Scientist: The target is competence protein ComGF from Domibacillus aminovorans: MFMACAASFPLLYDAAYRIVEASKSEKNTEWEIFIVQLRNELHQSSNWHISGGKLNYGVEGSITSISQYEDKLRRQINGQGHEVMLQNVKKATFALEGGKLYIHVTFQDGEEEGTSLYPFNQASS

The starting minibinder is: QDDDDDDRERKRRRLRAKKKRKEVRDFVIESLKKIIKNLEKYAEVDDGFAEYLKKFIKALKKILKDLEKGTDFSLDELRKLLAEAIKILAAAA

The predicted pose of the binder on its target:
Amino acid sequence: MFMACAASFPLLYDAAYRIVEASKSEKNTEWEIFIVQLRNELHQSSNWHISGGKLNYGVEGSITSISQYEDKLRRQINGQGHEVMLQNVKKATFALEGGKLYIHVTFQDGEEEGTSLYPFNQASS
Amino acid sequence: QDDDDDDRERKRRRLRAKKKRKEVRDFVIESLKKIIKNLEKYAEVDDGFAEYLKKFIKALKKILKDLEKGTDFSLDELRKLLAEAIKILAAAA
Repeated sequence: MFMACAASFPLLYDAAYRIVEASKSEKNTEWEIFIVQLRNELHQSSNWHISGGKLNYGVEGSITSISQYEDKLRRQINGQGHEVMLQNVKKATFALEGGKLYIHVTFQDGEEEGTSLYPFNQASS
Repeated sequence: QDDDDDDRERKRRRLRAKKKRKEVRDFVIESLKKIIKNLEKYAEVDDGFAEYLKKFIKALKKILKDLEKGTDFSLDELRKLLAEAIKILAAAA
């Protein structure tokens, strides 16, 4: 009698699972875009350091910083500007260990992402 | 050179995300179609539940029509519509 309803719930729950997995993948895509952008800029930078929980580095005579502001990671140049690099951030941490930059982000929904970037000095300036 | 390659890769990743979102939407649509078809078959065979199921089938068809009409649903909108379909089926059971 309730077989048609009972057979329908697995289909809906499978669809719900697919939505959850696609949502994780969508956040991973924005994370990977952020990391590619950051890696490219860091390849052209010098003097990486962590100060006040911010990632700082020099680019062509200016000091660029990446820091959390509200639920965003933003990029500033010489302490000015508000270029959003990543959204929906609950907590971001930066660390330099053994010359390697480690980045960890917890998003507002509790998902976590992390990566490491090697310091890389370009010989040309 | 390296900036051009990274920009193309970024565009490819965003296109992949859009394609995956469409695939999930299509899966939800096909799942709803199958559920509605199964409920309609059951309503044809069992007159005792036909009138009871009619309102739930109608509500699910409205959700399906909204999904088919939309061209660019966010994953959050898909989640909300699916949650409503789950509520309808839970009430039917």

Colleague: All structures and binding effects here are computed, not measured.

Scientist: Does the L89T variant hold on to the target more tightly?

Colleague: Seemingly not; its predicted grip stays similar. L89, on the binder's third helix, rests against the target's S8, F9 and L12. The smaller, more polar threonine gives up S8 but keeps the two hydrophobic partners, which may be enough. The starting sequence remains the working design.

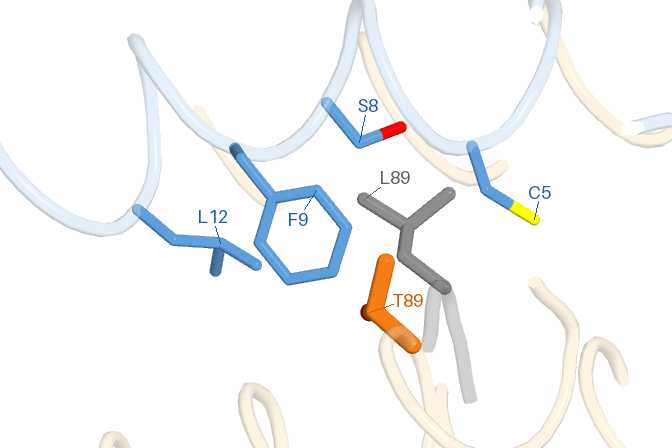
L89T beside target residues S8, F9 and L12, with the old side chain gray, the new one orange and the target's residues blue. Only one of the repeated predictions is pictured each time, with dashes for its possible hydrogen bonds; the text counts only contacts that most of the models share.

Scientist: What does V24F+L82F do to affinity for the target?

Colleague: It reduces the predicted affinity, so the pair is dropped. V24 on the first helix meets the target's R18 and I19, while L82 on the third meets A15, A16 and I19. The variant has no reliable placement on the target. Phenylalanines converging on I19 may crowd it, though neither can be blamed individually.

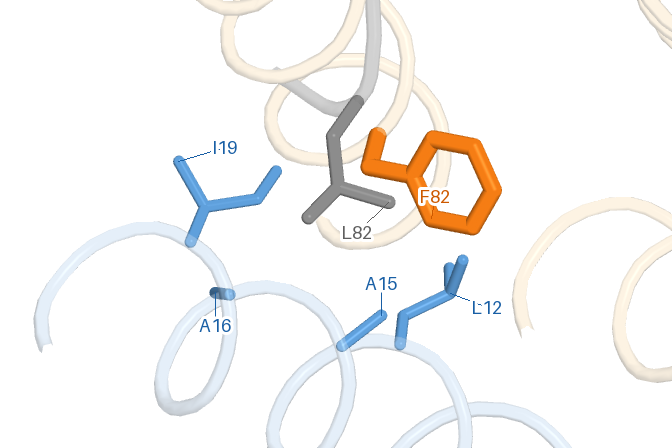
L82F overlaid on the earlier design's pose, near target residues A15, A16 and I19.

Scientist: What's the binding verdict on L39Q?

Colleague: Unfavorable: weaker predicted binding, so leucine stays. L39, on the first helix, covers the target's A4, and with glutamine the binding arrangement becomes uncertain. An alanine's methyl group offers a polar amide nothing to hydrogen-bond with, which could explain the loss.

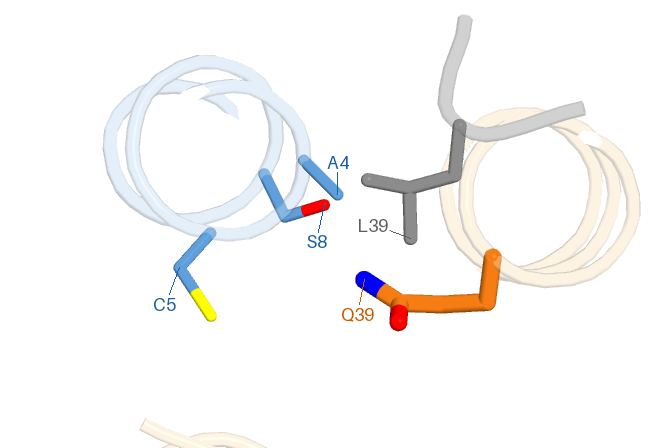
L39Q with target residues A4, C5 and S8.

Scientist: How does F49Y affect the binder's affinity?

Colleague: Not meaningfully; predicted affinity holds steady. F49, on the second helix, touches M1 at the target's tip, whereas tyrosine finds no lasting partner. That contact appears dispensable, and the working design is unchanged.

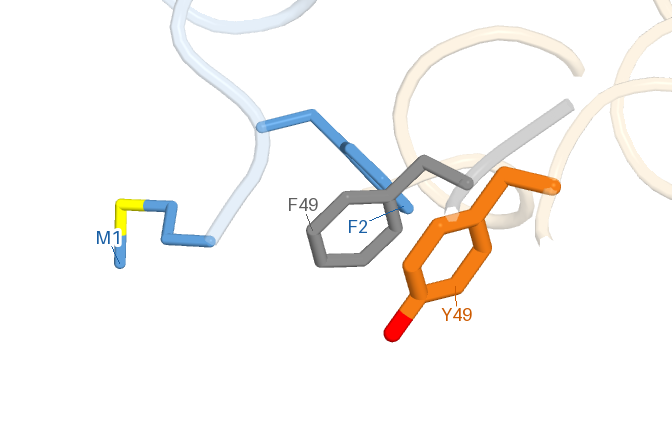
F49Y near target residues M1 and F2.

Scientist: Good or bad for binding: A93W?

Colleague: Bad, by prediction, and it isn't kept. A93 ends the binder and only grazes the target's C5. With tryptophan, no dependable complex emerges. The large ring may not fit there, but so faint an original contact explains little.

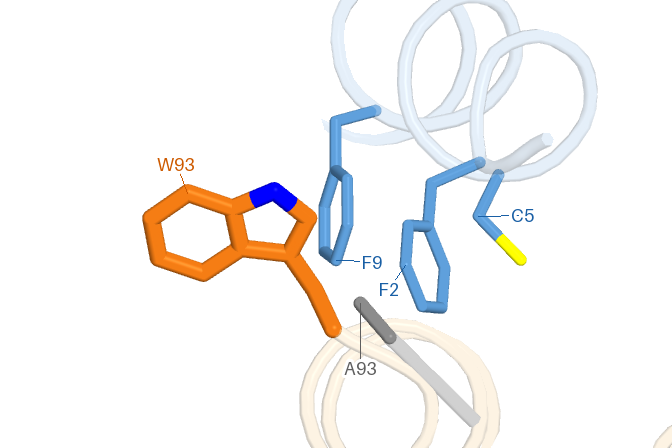
A93W overlaid on the earlier design's pose, near target residues F2, C5 and F9.

Scientist: Does L78F give a tighter hold?

Colleague: Seemingly not; the modelled grip loosens, so L78 stays. This third-helix leucine just brushes the target's I19, and the phenylalanine variant has no clear docking position. A rigid ring might crowd I19 or disturb how the binder's own helices fit together.

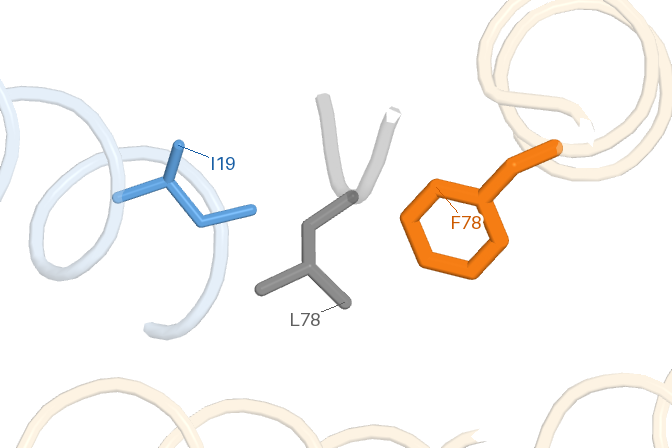
L78F overlaid on the earlier design's pose, beside target residue I19.

Scientist: What happens to affinity with R10N?

Colleague: It rises greatly in the predictions. R10, on the first helix, lies against the target's I33. Asparagine keeps that contact and adds V36. A short, neutral side chain plausibly nestles against these hydrophobic residues better than a long, charged one, although the added contact is modest for so large a gain. This candidate becomes the working design.

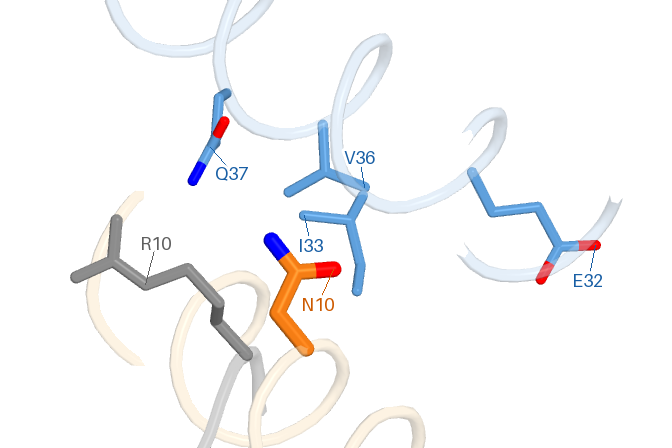
R10N among target residues E32, I33, V36 and Q37.

Scientist: And the verdict on Y42E+L82V?

Colleague: Favorable: stronger predicted binding. In the working design, Y42 on the first helix touches the target's M3 and A4; glutamate keeps only A4. Valine at 82 lets go of the target's A15 but retains A16 and I19. Elsewhere, the binder's K20 gains a hydrogen bond to the target's S25, while binder residues A85 and I86 reach the target's L12 and Y13, respectively. Smaller side chains may let the helices settle closer. Neither substitution can be credited alone, and both join the working design.

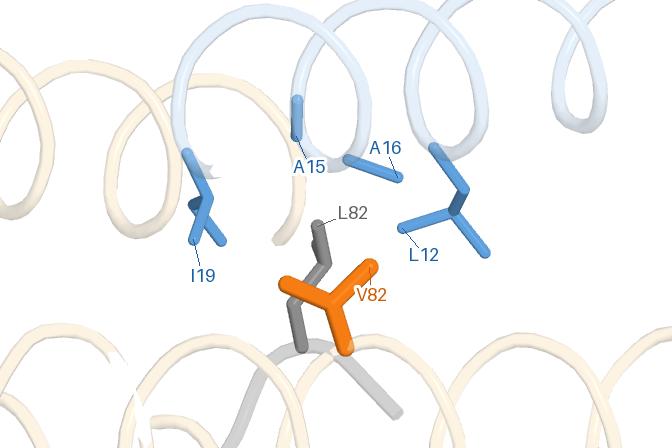
L82V with target residues L12, A15, A16 and I19.

Scientist: What does F49W do to the binder's affinity?

Colleague: Nothing meaningful, as computed. In the current complex neither phenylalanine nor tryptophan at 49 touches the target consistently, so the larger ring has little to offer. The hydrogen bond from the binder's K20 to the target's S25 disappears at no evident cost. F49 stays.

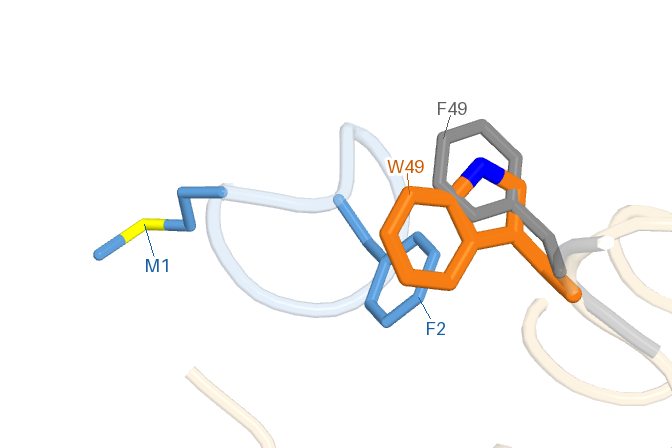
F49W near target residues M1 and F2.

Scientist: Is L53V good or bad for binding?

Colleague: Neither, according to the predictions. Position 53 is on the second helix, and neither leucine nor valine makes steady contact with the target here. The binder's K20 stops leaning on the target's S25, again without apparent penalty. The working design keeps leucine.

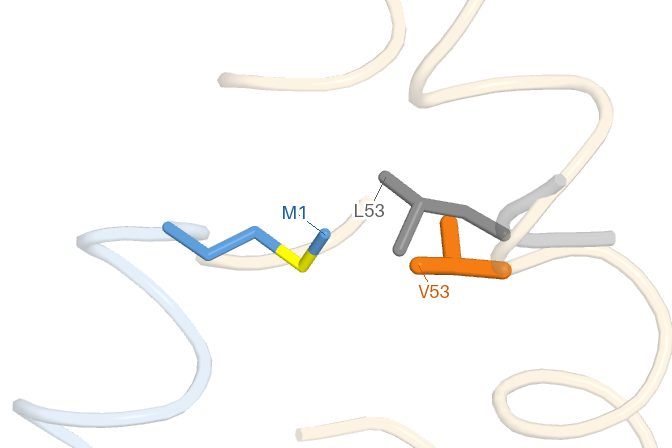
L53V near target residue M1.

Scientist: Does the F27Y variant grip more tightly?

Colleague: Seemingly not; its predicted hold is about the same. F27, on the first helix, lies across the target's D14, A15 and R18. Tyrosine preserves all that and adds a hydrogen bond to D14. Both the hydroxyl and the aspartate can already bond with water, so pairing them may bring little net gain. It isn't carried forward.

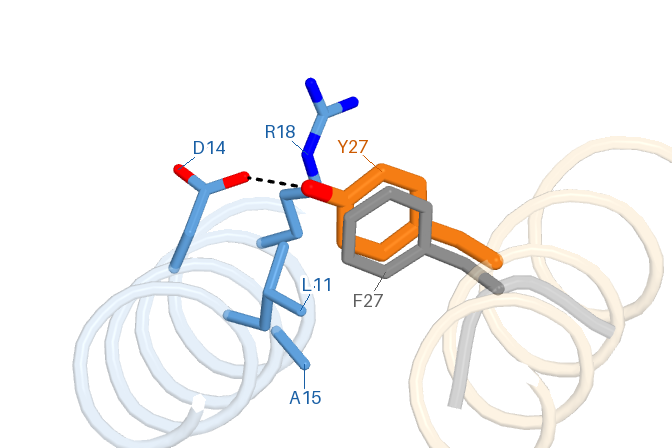
F27Y with target residues D14, A15 and R18.

Scientist: What does L78F do to affinity in the current working design?

Colleague: It reduces the predicted affinity sharply. L78 now sits firmly against the target's I19, and phenylalanine again leaves the binder without a trustworthy placement. A loss in both backgrounds suggests that this space suits leucine and cannot take an aromatic ring. L78 is retained.

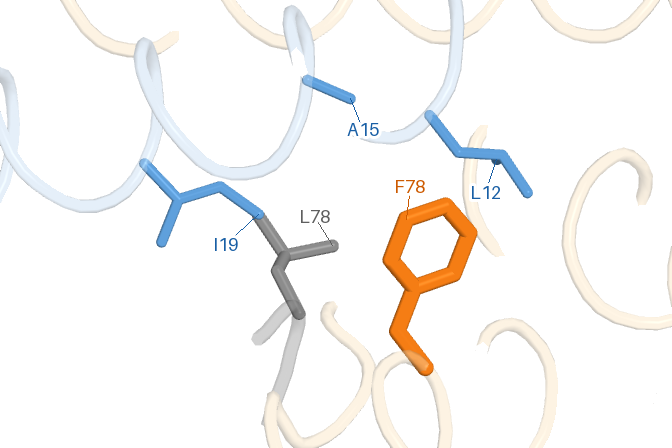
L78F overlaid on the earlier design's pose, near target residues L12, A15 and I19.

Scientist: What's the verdict on A17I?

Colleague: Favorable: binding is predicted to strengthen. A17, on the first helix, hardly reaches the target's T29. Isoleucine spans E26, T29 and E30, probably filling a gap against the carbon portions of those polar side chains. The binder's N10 also gains a hydrogen bond to the backbone of the target's I33, and the binder's R13 meets T29, while its K20 loses touch with the target's S25. This becomes the working design.

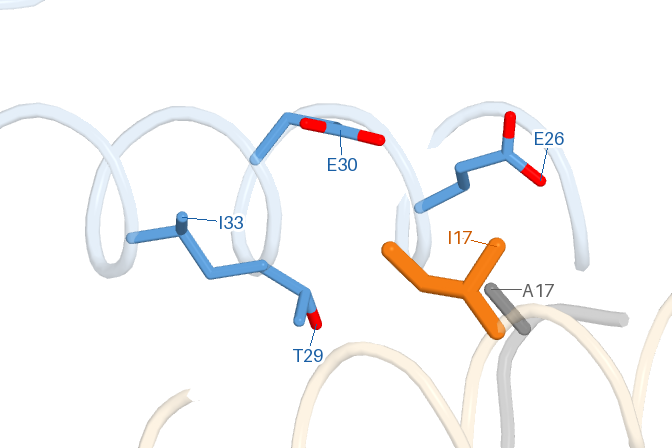
A17I among target residues E26, T29, E30 and I33.

Scientist: How does affinity respond to L75K?

Colleague: It falls steeply in the predictions, so leucine stays. L75, on the third helix, nestles against the target's A22, S23 and E26. Lysine could in principle pair with E26, yet the variant has no well-defined bound position. The patch probably needs leucine's branched, nonpolar shape, and partly burying a charge there would be costly.

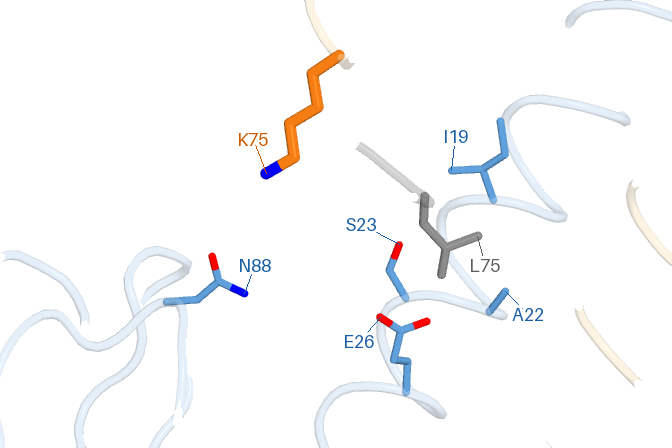
L75K overlaid on the earlier design's pose, near target residues A22, S23 and E26.

Scientist: Good or bad for binding: N10F?

Colleague: Very bad, as modelled. N10 touches the target's I33 and V36 and hydrogen-bonds to the I33 backbone. Phenylalanine keeps I33 and reaches Q37, but loses V36 and the hydrogen bond. The binder's D3 and D6 also come away from the target's N40 and V36, respectively. Since arginine does worse than asparagine too, bulk here may prop this end of the helix off the target. N10 remains.

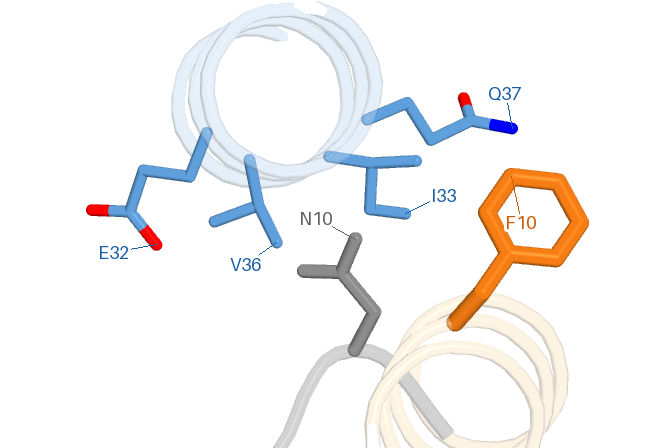
N10F among target residues E32, I33, V36 and Q37.

Scientist: Does F49H+R79A hold the target more tightly?

Colleague: Seemingly not; the computed grip stays similar. F49 touches the target's M1 in the current complex, and histidine doesn't sustain that contact. On the third helix, arginine and alanine at 79 both merely skim the target's I19. Both positions look peripheral, and the pair isn't adopted.

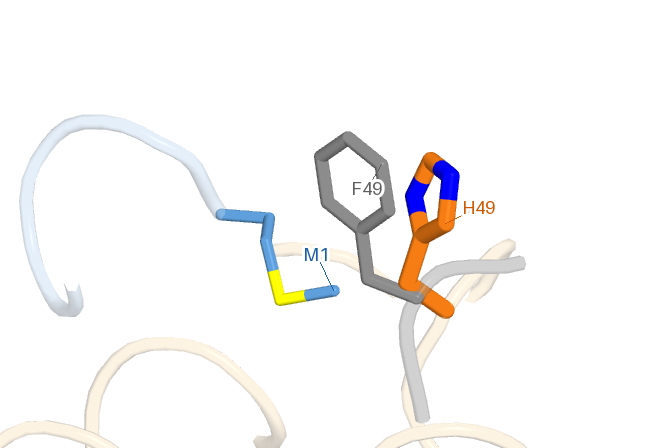
F49H near target residue M1.

Scientist: What does K20N do to affinity?

Colleague: It leaves the predicted affinity essentially alone. K20, on the first helix, rests on the target's A22, whereas the shorter asparagine only brushes S25. That fits the earlier signs that this lysine's contacts count for little. The working design stays as it is.

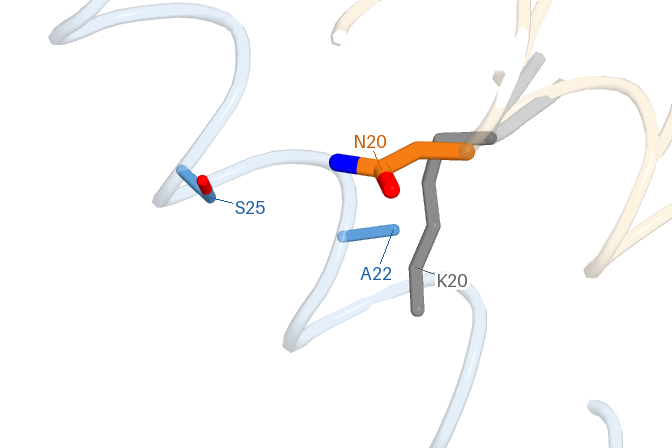
K20N with target residues A22 and S25.

Scientist: What's the binding verdict on I86M+L89V?

Colleague: Indifferent: no real change is predicted. On the third helix, methionine at 86 keeps the target's L12 and Y13, and valine at 89 keeps C5, S8, F9 and L12. The binder's E42 gains a hydrogen bond to the backbone of the target's A4, while the binder's V82 loses the target's A16. Similar hydrophobic side chains seem to cover this stretch about equally well, and the pair isn't kept.

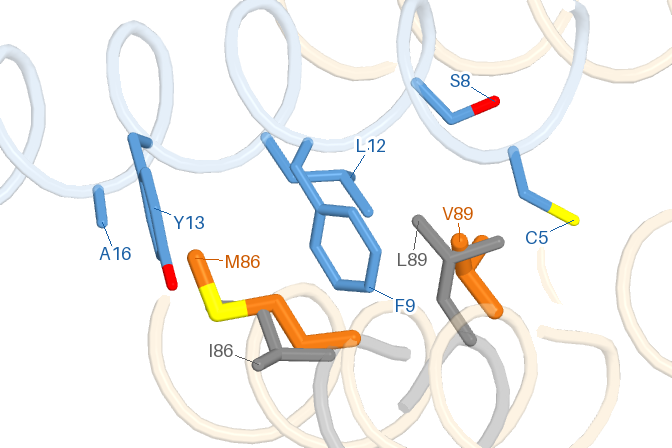
I86M+L89V with target residues C5, S8, F9, L12 and Y13.

Scientist: Which design comes out best overall?

Colleague: The one carrying R10N+A17I+Y42E+L82V. It is predicted to bind far better than the starting design, with a confidently modelled interface. Its sequence is: QDDDDDDRENKRRRLRIKKKRKEVRDFVIESLKKIIKNLEKEAEVDDGFAEYLKKFIKALKKILKDLEKGTDFSLDELRKLVAEAIKILAAAA

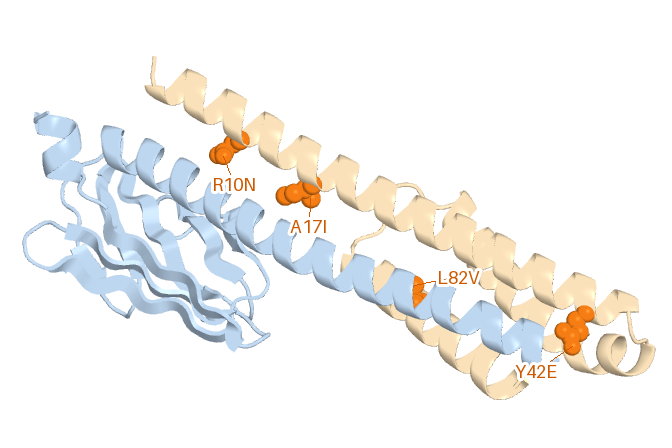
The whole final complex, with the target pale blue, the binder pale orange and the side chains that differ from the start shown as orange spheres.

Scientist: So what does this target want from a binder?

Colleague: The predictions favor close-fitting nonpolar side chains along the target's helical surface, supplied mainly by the binder's first and third helices. Binder residues V24, L78 and V82 surround the target's I19, and L75 covers A22, S23 and E26. Binder residues I35, A85, I86 and L89 gather around the target's L12, and F27 lies across D14, A15 and R18.

Toward the more polar end, they favor a compact asparagine at binder position 10, against the target's I33 and V36, and a gap-filling isoleucine at 17, against E26, T29 and E30. Modelled salt bridges join the binder's R13 and R21 to the target's E32 and E26, though no candidate tests their value. E42 and V82 are supported only as a pair.

The predictions argue against long or bulky side chains at binder position 10, phenylalanine at 78 or at 24 and 82 together, tryptophan at 93, glutamine at 39 and lysine at 75. They tolerate the substitutions tried at 20, 27, 49, 53, 79, 86 and 89 without rewarding them. Overall, they favor matching each side chain's size to the available space over simply adding bulk or another hydrogen bond.